# Minibinder variants against a Gracilibacillus DUF2524 family protein

The target is a DUF2524 family protein from Gracilibacillus, or possibly one domain of it.

Target sequence: MTTRESLEHLLAEGNQIIEQAEEQLQMSNRNHFHMNEDYTNAHLELEQLSEDIDRMMRSANHQQKEQLHRFQLVVREKLNDMILDEVDVTRFE

Starting binder: SPMTPEEILEDFARRIAQVHGVEGFEVDPGEDLEATVRDLADKSPGSDGRSLRRLAEMVRAVQ

Folding the sequences together gives this model.
Amino acid sequence: MTTRESLEHLLAEGNQIIEQAEEQLQMSNRNHFHMNEDYTNAHLELEQLSEDIDRMMRSANHQQKEQLHRFQLVVREKLNDMILDEVDVTRFE
Amino acid sequence: SPMTPEEILEDFARRIAQVHGVEGFEVDPGEDLEATVRDLADKSPGSDGRSLRRLAEMVRAVQ
């Protein structure tokens, strides 16, 4: 059963992870798509967040599922952006 | 041995498909990667579909 406190904690921590990912995407754009350890860590944290959202969704009530789903869409969009950014900088030979 | 451009792009497609809960993404025999990605995009709502369409465009540009 998903508690109110656990949901609030996930959303708060998740927002910090999303902000880190957004910062790394913007830095990658400004530095000609240079990907470093901080970029990789932000990506991994987003992936873990996505799994945590899926896990919490299983025990959430209807209203909580709606909140988690809206949050999940944001996380998925950032994950997509980071993967597509990686495609843009890949050298094909 | 390094991956071919098609292998690299297929790996990216698999990673995006995985984000959307599609496991076991494969290009069927006789199908090309762009068509496979575009078909998945057509089945995916909202921003998921838009991301996959952008990937299909990148696949086309490399081929």
């Amino acid at each position: 059963m998903t508690t109110r406190e656990s949901l609030e904690h996930l959303l708060a921590e998740g927002n910090q992870i999303i902000e880190q990912a957004e910062e790394q995407l913007q830095m990658s754009n400004r530095n000609h798509f240079h990907m470093n350890e901080d970029y990789t860590n932000a990506h991994l944290e987003l992936e873990q967040l996505s799994e945590d959202i899926d896990r919490m969704m299983r025990s959430a009530n209807h209203q909580q599922k709606e909140q988690l789903h809206r949050f999940q869409l944001v996380v998925r969009e950032k994950l997509n952006d980071m993967i597509l950014d990686e495609v843009d900088v890949t050298r094909f030979e | 041995s390094p991956m071919t451009p098609e292998e690299i792009l297929e790996d990216f497609a698999r990673r995006i498909a995985q984000v959307h809960g599609v496991e076991g993404f494969e290009v069927d025999p006789g199908e090309d990667l762009e068509a496979t990605v575009r078909d998945l995009a057509d089945k995916s709502p909202g921003s998921d579909g838009r991301s996959l369409r952008r990937l299909a465009e990148m696949v086309r540009a490399v081929q």

All structures and binding effects described here come from computation, not from measurement.

## Val37→Leu

Let's talk about Val37→Leu. It makes little predicted difference to binding relative to the template, meaning the best design so far, here the starting binder. Position 37 lies in binder helix 2, where neither side chain keeps up a contact with the target. Valine stays.

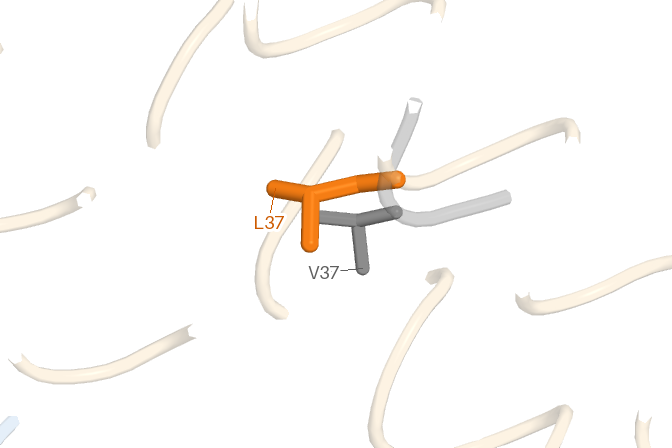
Val37→Leu, with the old side chain gray and the new one orange; target residues, blue in these close-ups, are too distant to appear here. Only one of the repeated predictions is pictured each time, with dashes for its possible hydrogen bonds; the discussion ignores those that don't recur across predictions.

## Ser51→Met

Variant Ser51→Met is modelled as a severely compromised binder. Ser51, in binder helix 3, rests against target Asn80 and hydrogen-bonds to it. Methionine lacks the hydroxyl and may be too long for the site, though the candidate cannot be placed reliably enough to confirm this.

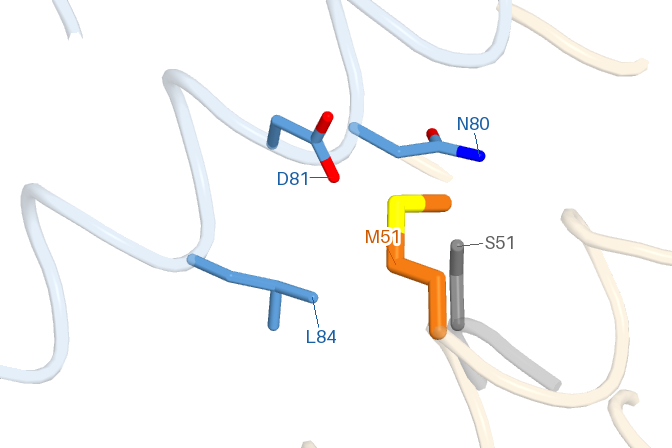
Ser51→Met, overlaid on the template's pose, with target Asn80, Asp81 and Leu84.

## Val19→Gln

In the Val19→Gln variant, predicted binding is far weaker than in the template. Val19, in binder helix 1, sits against target Arg76 and Leu79, and its backbone hydrogen-bonds to that arginine. With glutamine the binding geometry is uncertain. A longer, polar side chain probably replaces this compact nonpolar contact poorly.

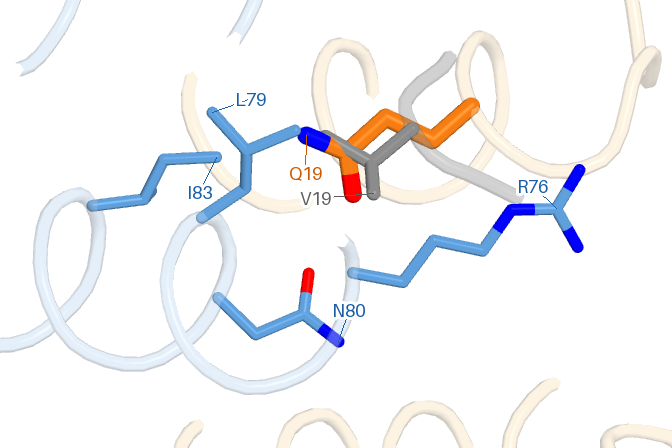
Val19→Gln with target Arg76, Leu79, Asn80 and Ile83.

## Ser51→Leu

Introducing Ser51→Leu into the binder decreases its predicted affinity. No dependable arrangement of the complex emerges, so the new contacts are unknown. Leucine cannot reproduce serine's side-chain hydrogen bond to target Asn80, and its branched bulk may crowd that residue.

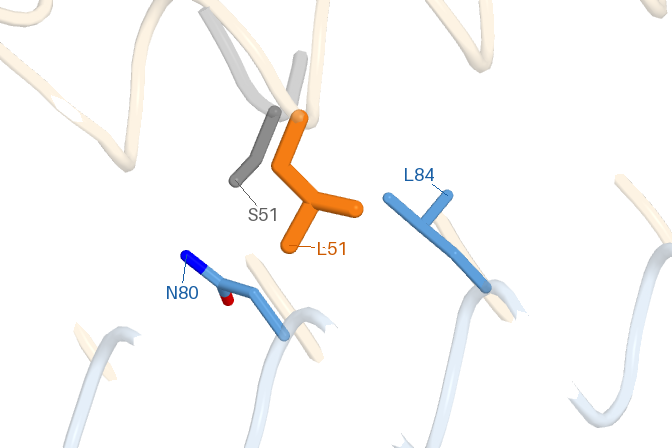
Ser51→Leu, overlaid on the template's pose, with target Asn80 and Leu84.

## Ser47→Glu

Versus the template, Ser47→Glu is predicted to bind about equally well. Ser47 in binder helix 3 only grazes target Asn80, and glutamate finds no lasting partner. Little is lost or gained, and the change is not kept.

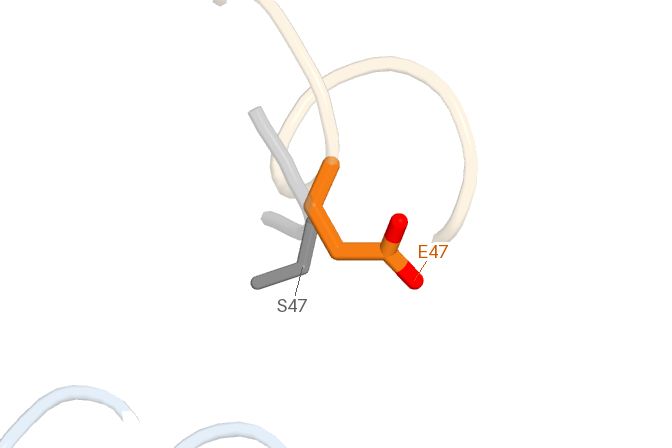
Ser47→Glu, with no target residue near enough to draw.

## Met58→Tyr

As a result of Met58→Tyr, computed affinity roughly holds. Met58 in binder helix 3 lies against target Val87. Tyrosine keeps that contact and adds packing and a hydrogen bond with target Asp88. However, binder His20 and Ser51 lose their hydrogen bonds to target Asn80, which may cancel the gain. Methionine stays.

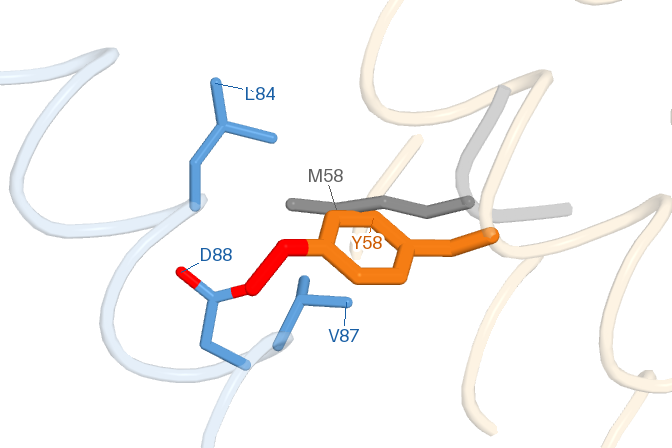
Met58→Tyr with target Leu84, Val87 and Asp88.

## Ser51→Tyr

Let's talk about Ser51→Tyr. It is predicted to hurt binding badly, and the model cannot settle on how the candidate docks. Tyrosine has a hydroxyl, as serine does, but carries it at the far end of a ring. This suggests that the fit beside target Asn80 depends on size as well as on a polar group.

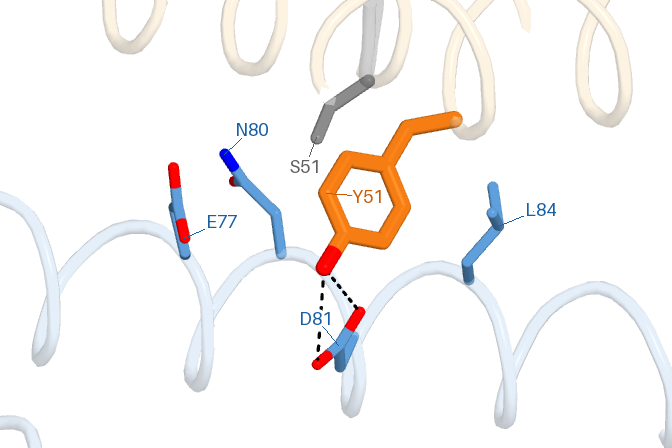
Ser51→Tyr with target Glu77, Asn80, Asp81 and Leu84.

## Phe12→Ala

Variant Phe12→Ala behaves in the model as an improved binder. Phe12 in binder helix 1 presses against target Ile83, Glu86 and Val87, whereas alanine only brushes Ile83 and Val87. Elsewhere, binder Ile8 now meets target Val87 and binder Ser47 meets target Glu77, although binder Ser51 loses its hydrogen bond to target Asn80.

The ring may have been propping the surfaces apart, so that removing it lets other residues settle in. This candidate becomes the template.

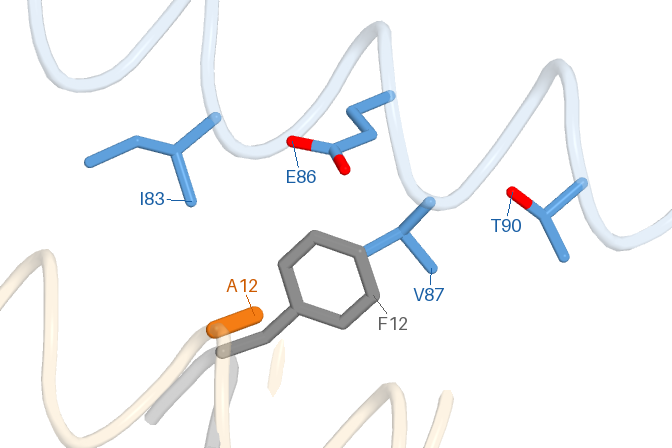
Phe12→Ala with target Ile83, Glu86, Val87 and Thr90.

## Ser51→Arg

In the Ser51→Arg variant, modelled binding is weaker than in the new template. Serine packs against target Asn80. Arginine does too, and also reaches target Glu77 and Leu84 and forms salt bridges with target Glu77 and Asp81, while binder Ser47 loses its hold on Glu77. The cost of accommodating a long, charged side chain plausibly outweighs the new pairings, in line with the other large residues tried here.

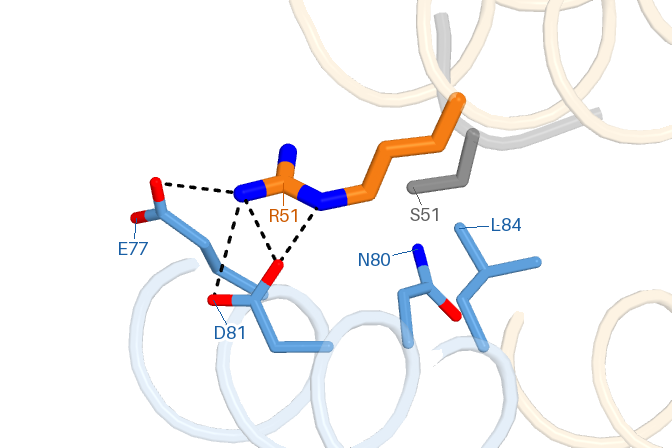
Ser51→Arg with target Glu77, Asn80, Asp81 and Leu84.

## Arg54→Asn

Introducing Arg54→Asn leaves predicted affinity essentially unchanged. Arg54 in binder helix 3 lies along target Leu84 and forms a salt bridge with target Asp88, while asparagine merely skims Leu84. Binder Ser47 also loses its packing with target Glu77. In possible compensation, binder Arg50 pairs with that glutamate and binder Ser51 regains its hydrogen bond to target Asn80. The template keeps Arg54.

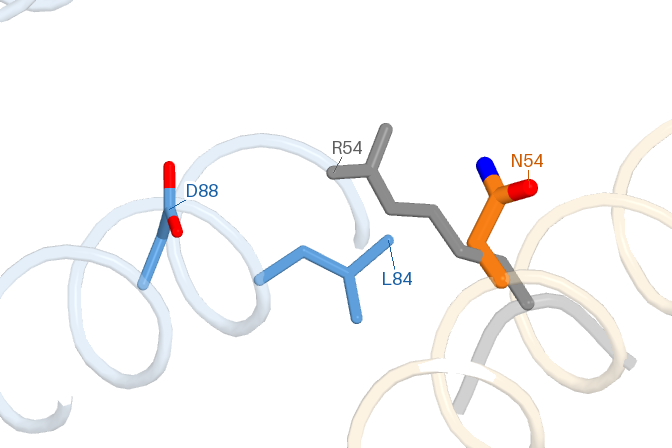
Arg54→Asn with target Leu84 and Asp88.

## His20→Asn

Versus the template, His20→Asn is predicted to bind better. At this position in binder helix 1, both residues make only glancing contact with target Arg76, so the contacts do not explain the gain. Asn20 joins Ala12 in the template.

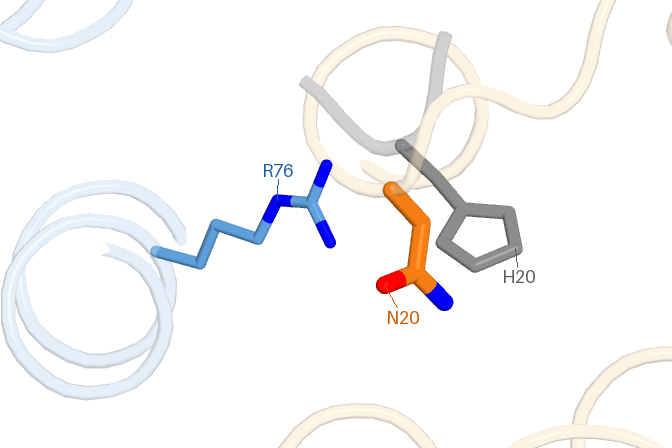
His20→Asn with target Arg76.

## Asp48→Leu

As a result of Asp48→Leu, computed affinity increases greatly. Asp48 in binder helix 3 hydrogen-bonds to target Asn80, which leucine hardly reaches. The gains appear in helix 1, where binder Leu9 and Ala12 close onto target Val87 and binder Asn20 onto target Arg76. Binder Arg54 gives up its salt bridge with target Asp88.

A carboxylate is costly to shield from water, and removing it may allow the whole binder to seat more snugly. Leu48 is carried forward into the template.

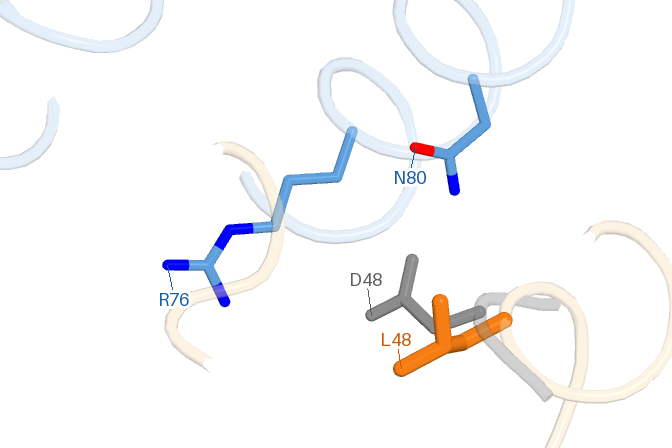
Asp48→Leu with target Arg76 and Asn80.

## Met58→Asp

Let's talk about Met58→Asp. It is expected to hurt binding. Binder Met58 now rests on target Leu84 and Asp88. Aspartate forms a salt bridge with target Arg91 but brings its negative charge close to Asp88, and binder Ile8 and Ala12 lose their packing against target Val87. Repulsion and reduced nonpolar contact probably outweigh the new bridge.

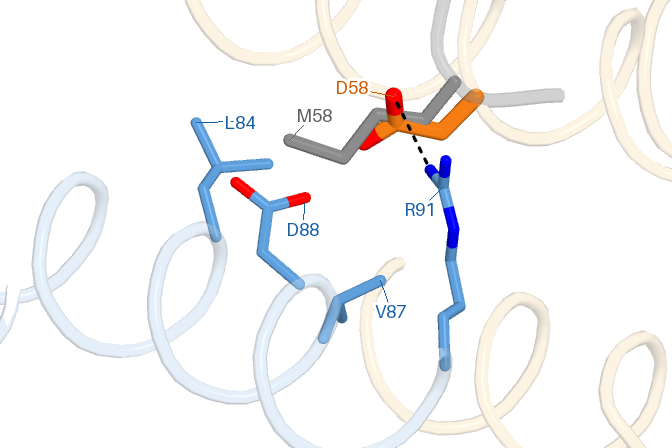
Met58→Asp with target Leu84, Val87, Asp88 and Arg91.

## Ile8→Leu

Variant Ile8→Leu is modelled as roughly equivalent to the template. This side chain in binder helix 1 shifts its packing from target Val87 to target Arg91, apparently an even trade. Isoleucine stays.

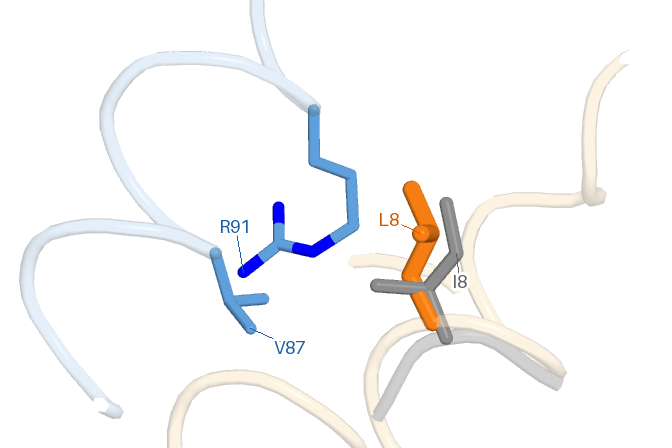
Ile8→Leu with target Val87 and Arg91.

## Ala12→Gln

In the Ala12→Gln variant, predicted binding is much weaker than in the template. Glutamine keeps alanine's contact with target Val87 and adds target Ile83, but binder Ile8 no longer packs against Val87, nor binder Met58 against target Asp88. As with phenylalanine, a larger residue here seems to gain contact at the expense of other positions. Burying a polar amide may add to the penalty.

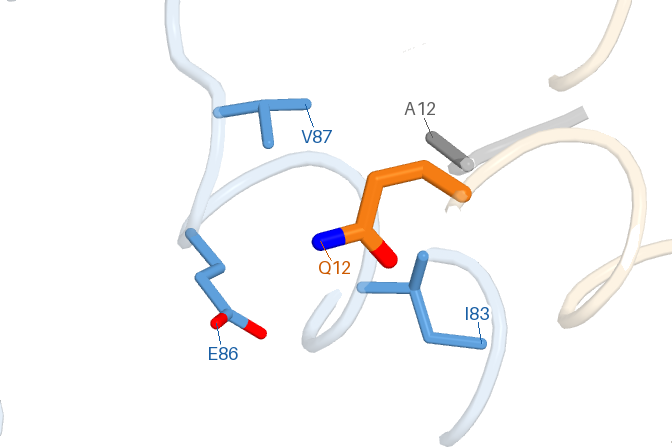
Ala12→Gln with target Ile83, Glu86 and Val87.

## Val62→Leu

Introducing Val62→Leu leaves computed affinity about where it was. Val62, at the end of binder helix 3, has only marginal contact with target Val89, and leucine has no consistent partner. The position appears peripheral in this template, which keeps valine.

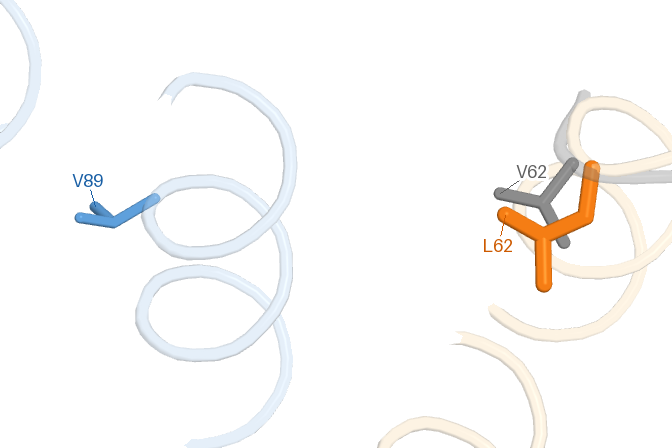
Val62→Leu with target Val89.

## Ile16→Tyr

Versus the template, Ile16→Tyr is predicted to bind far worse. Ile16 in binder helix 1 nestles against target Ile83 and Leu84, a close match of aliphatic side chains. The candidate yields no trustworthy bound structure, but a large ring with a polar tip is likely a poor fit for that patch.

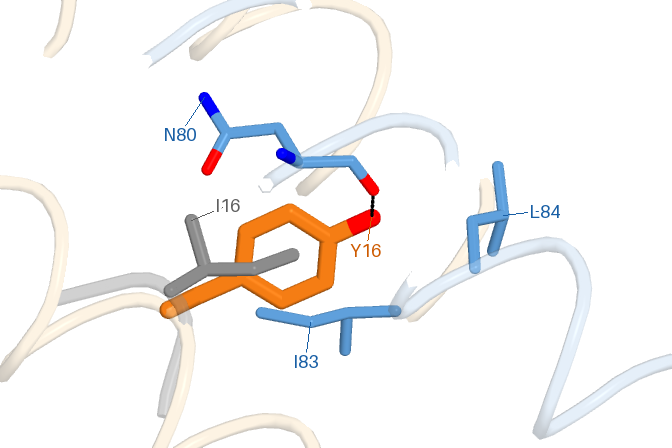
Ile16→Tyr with target Asn80, Ile83 and Leu84.

## Glu6→Lys

With Glu6→Lys, predicted affinity holds about steady. Neither residue engages the target from this spot early in binder helix 1, which probably explains why reversing the charge matters so little. The change is not kept.

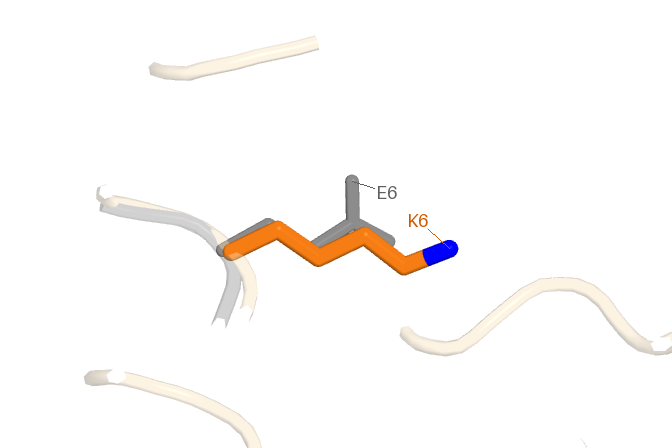
Glu6→Lys, with no target residue near enough to draw.

## Ser47→Asn

Let's talk about Ser47→Asn. It does not appreciably change modelled binding. Asparagine preserves serine's packing against target Glu77 and adds a hydrogen bond to target Asn80, which may do little more than replace bonds to water. Serine stays.

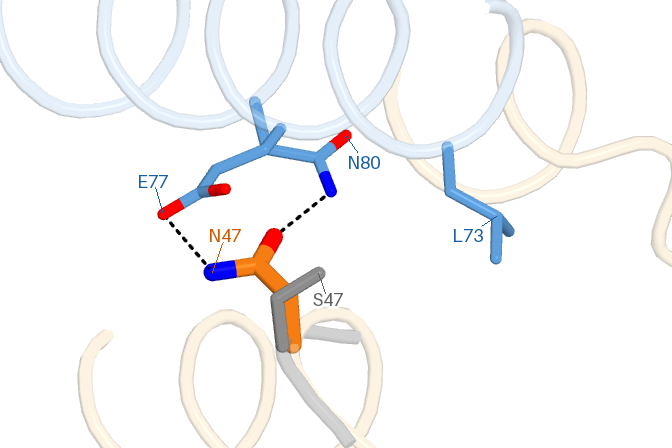
Ser47→Asn with target Leu73, Glu77 and Asn80.

## Phe12→Ala + His20→Asn + Asp48→Leu

The best design in the series carries Phe12→Ala + His20→Asn + Asp48→Leu. It is predicted to bind far better than the starting binder, and its interface is modelled with confidence.

Final sequence: SPMTPEEILEDAARRIAQVNGVEGFEVDPGEDLEATVRDLADKSPGSLGRSLRRLAEMVRAVQ

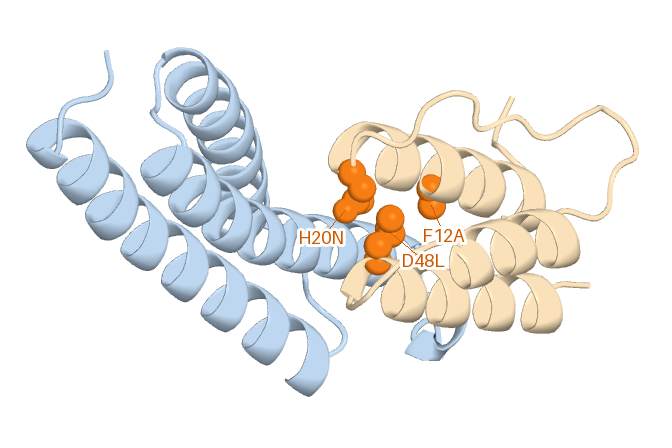
The whole final complex, with the target pale blue, the binder pale orange and the side chains that differ from the start as orange spheres.

## What this target wants from a binder

The predictions favor a mostly aliphatic face, built from binder helices 1 and 3, against the target's nonpolar helical stripe. Binder Ile8, Leu9 and Ala12 gather around target Val87. Binder Ile16 covers target Ile83 and Leu84, and binder Leu55 and Met58 also meet that leucine. Binder Val19 lies against target Leu79 and Arg76, with a backbone hydrogen bond to the latter.

Polar contacts border this face. Binder Arg15 pairs with target Glu86, and binder Arg54 with target Asp81, although asparagine is tolerated at 54 in an earlier template. Binder Asn20 hydrogen-bonds to target Asn80 in the final model, binder Ser51 sits against the same residue, and binder Ser47 touches target Glu77.

On the binder, the predictions favor small residues at 12 and 51, compact nonpolar ones at 16 and 19, asparagine over histidine at 20, and leucine over aspartate at 48. The changes tried at 6, 8, 37, 47 and 62 matter little. The predictions disfavor bulk at 12 or 51, tyrosine at 16, glutamine at 19, and a negative charge at 58 beside target Asp88. Across the series, they appear to reward the fit of the whole face more than any added hydrogen bond or salt bridge.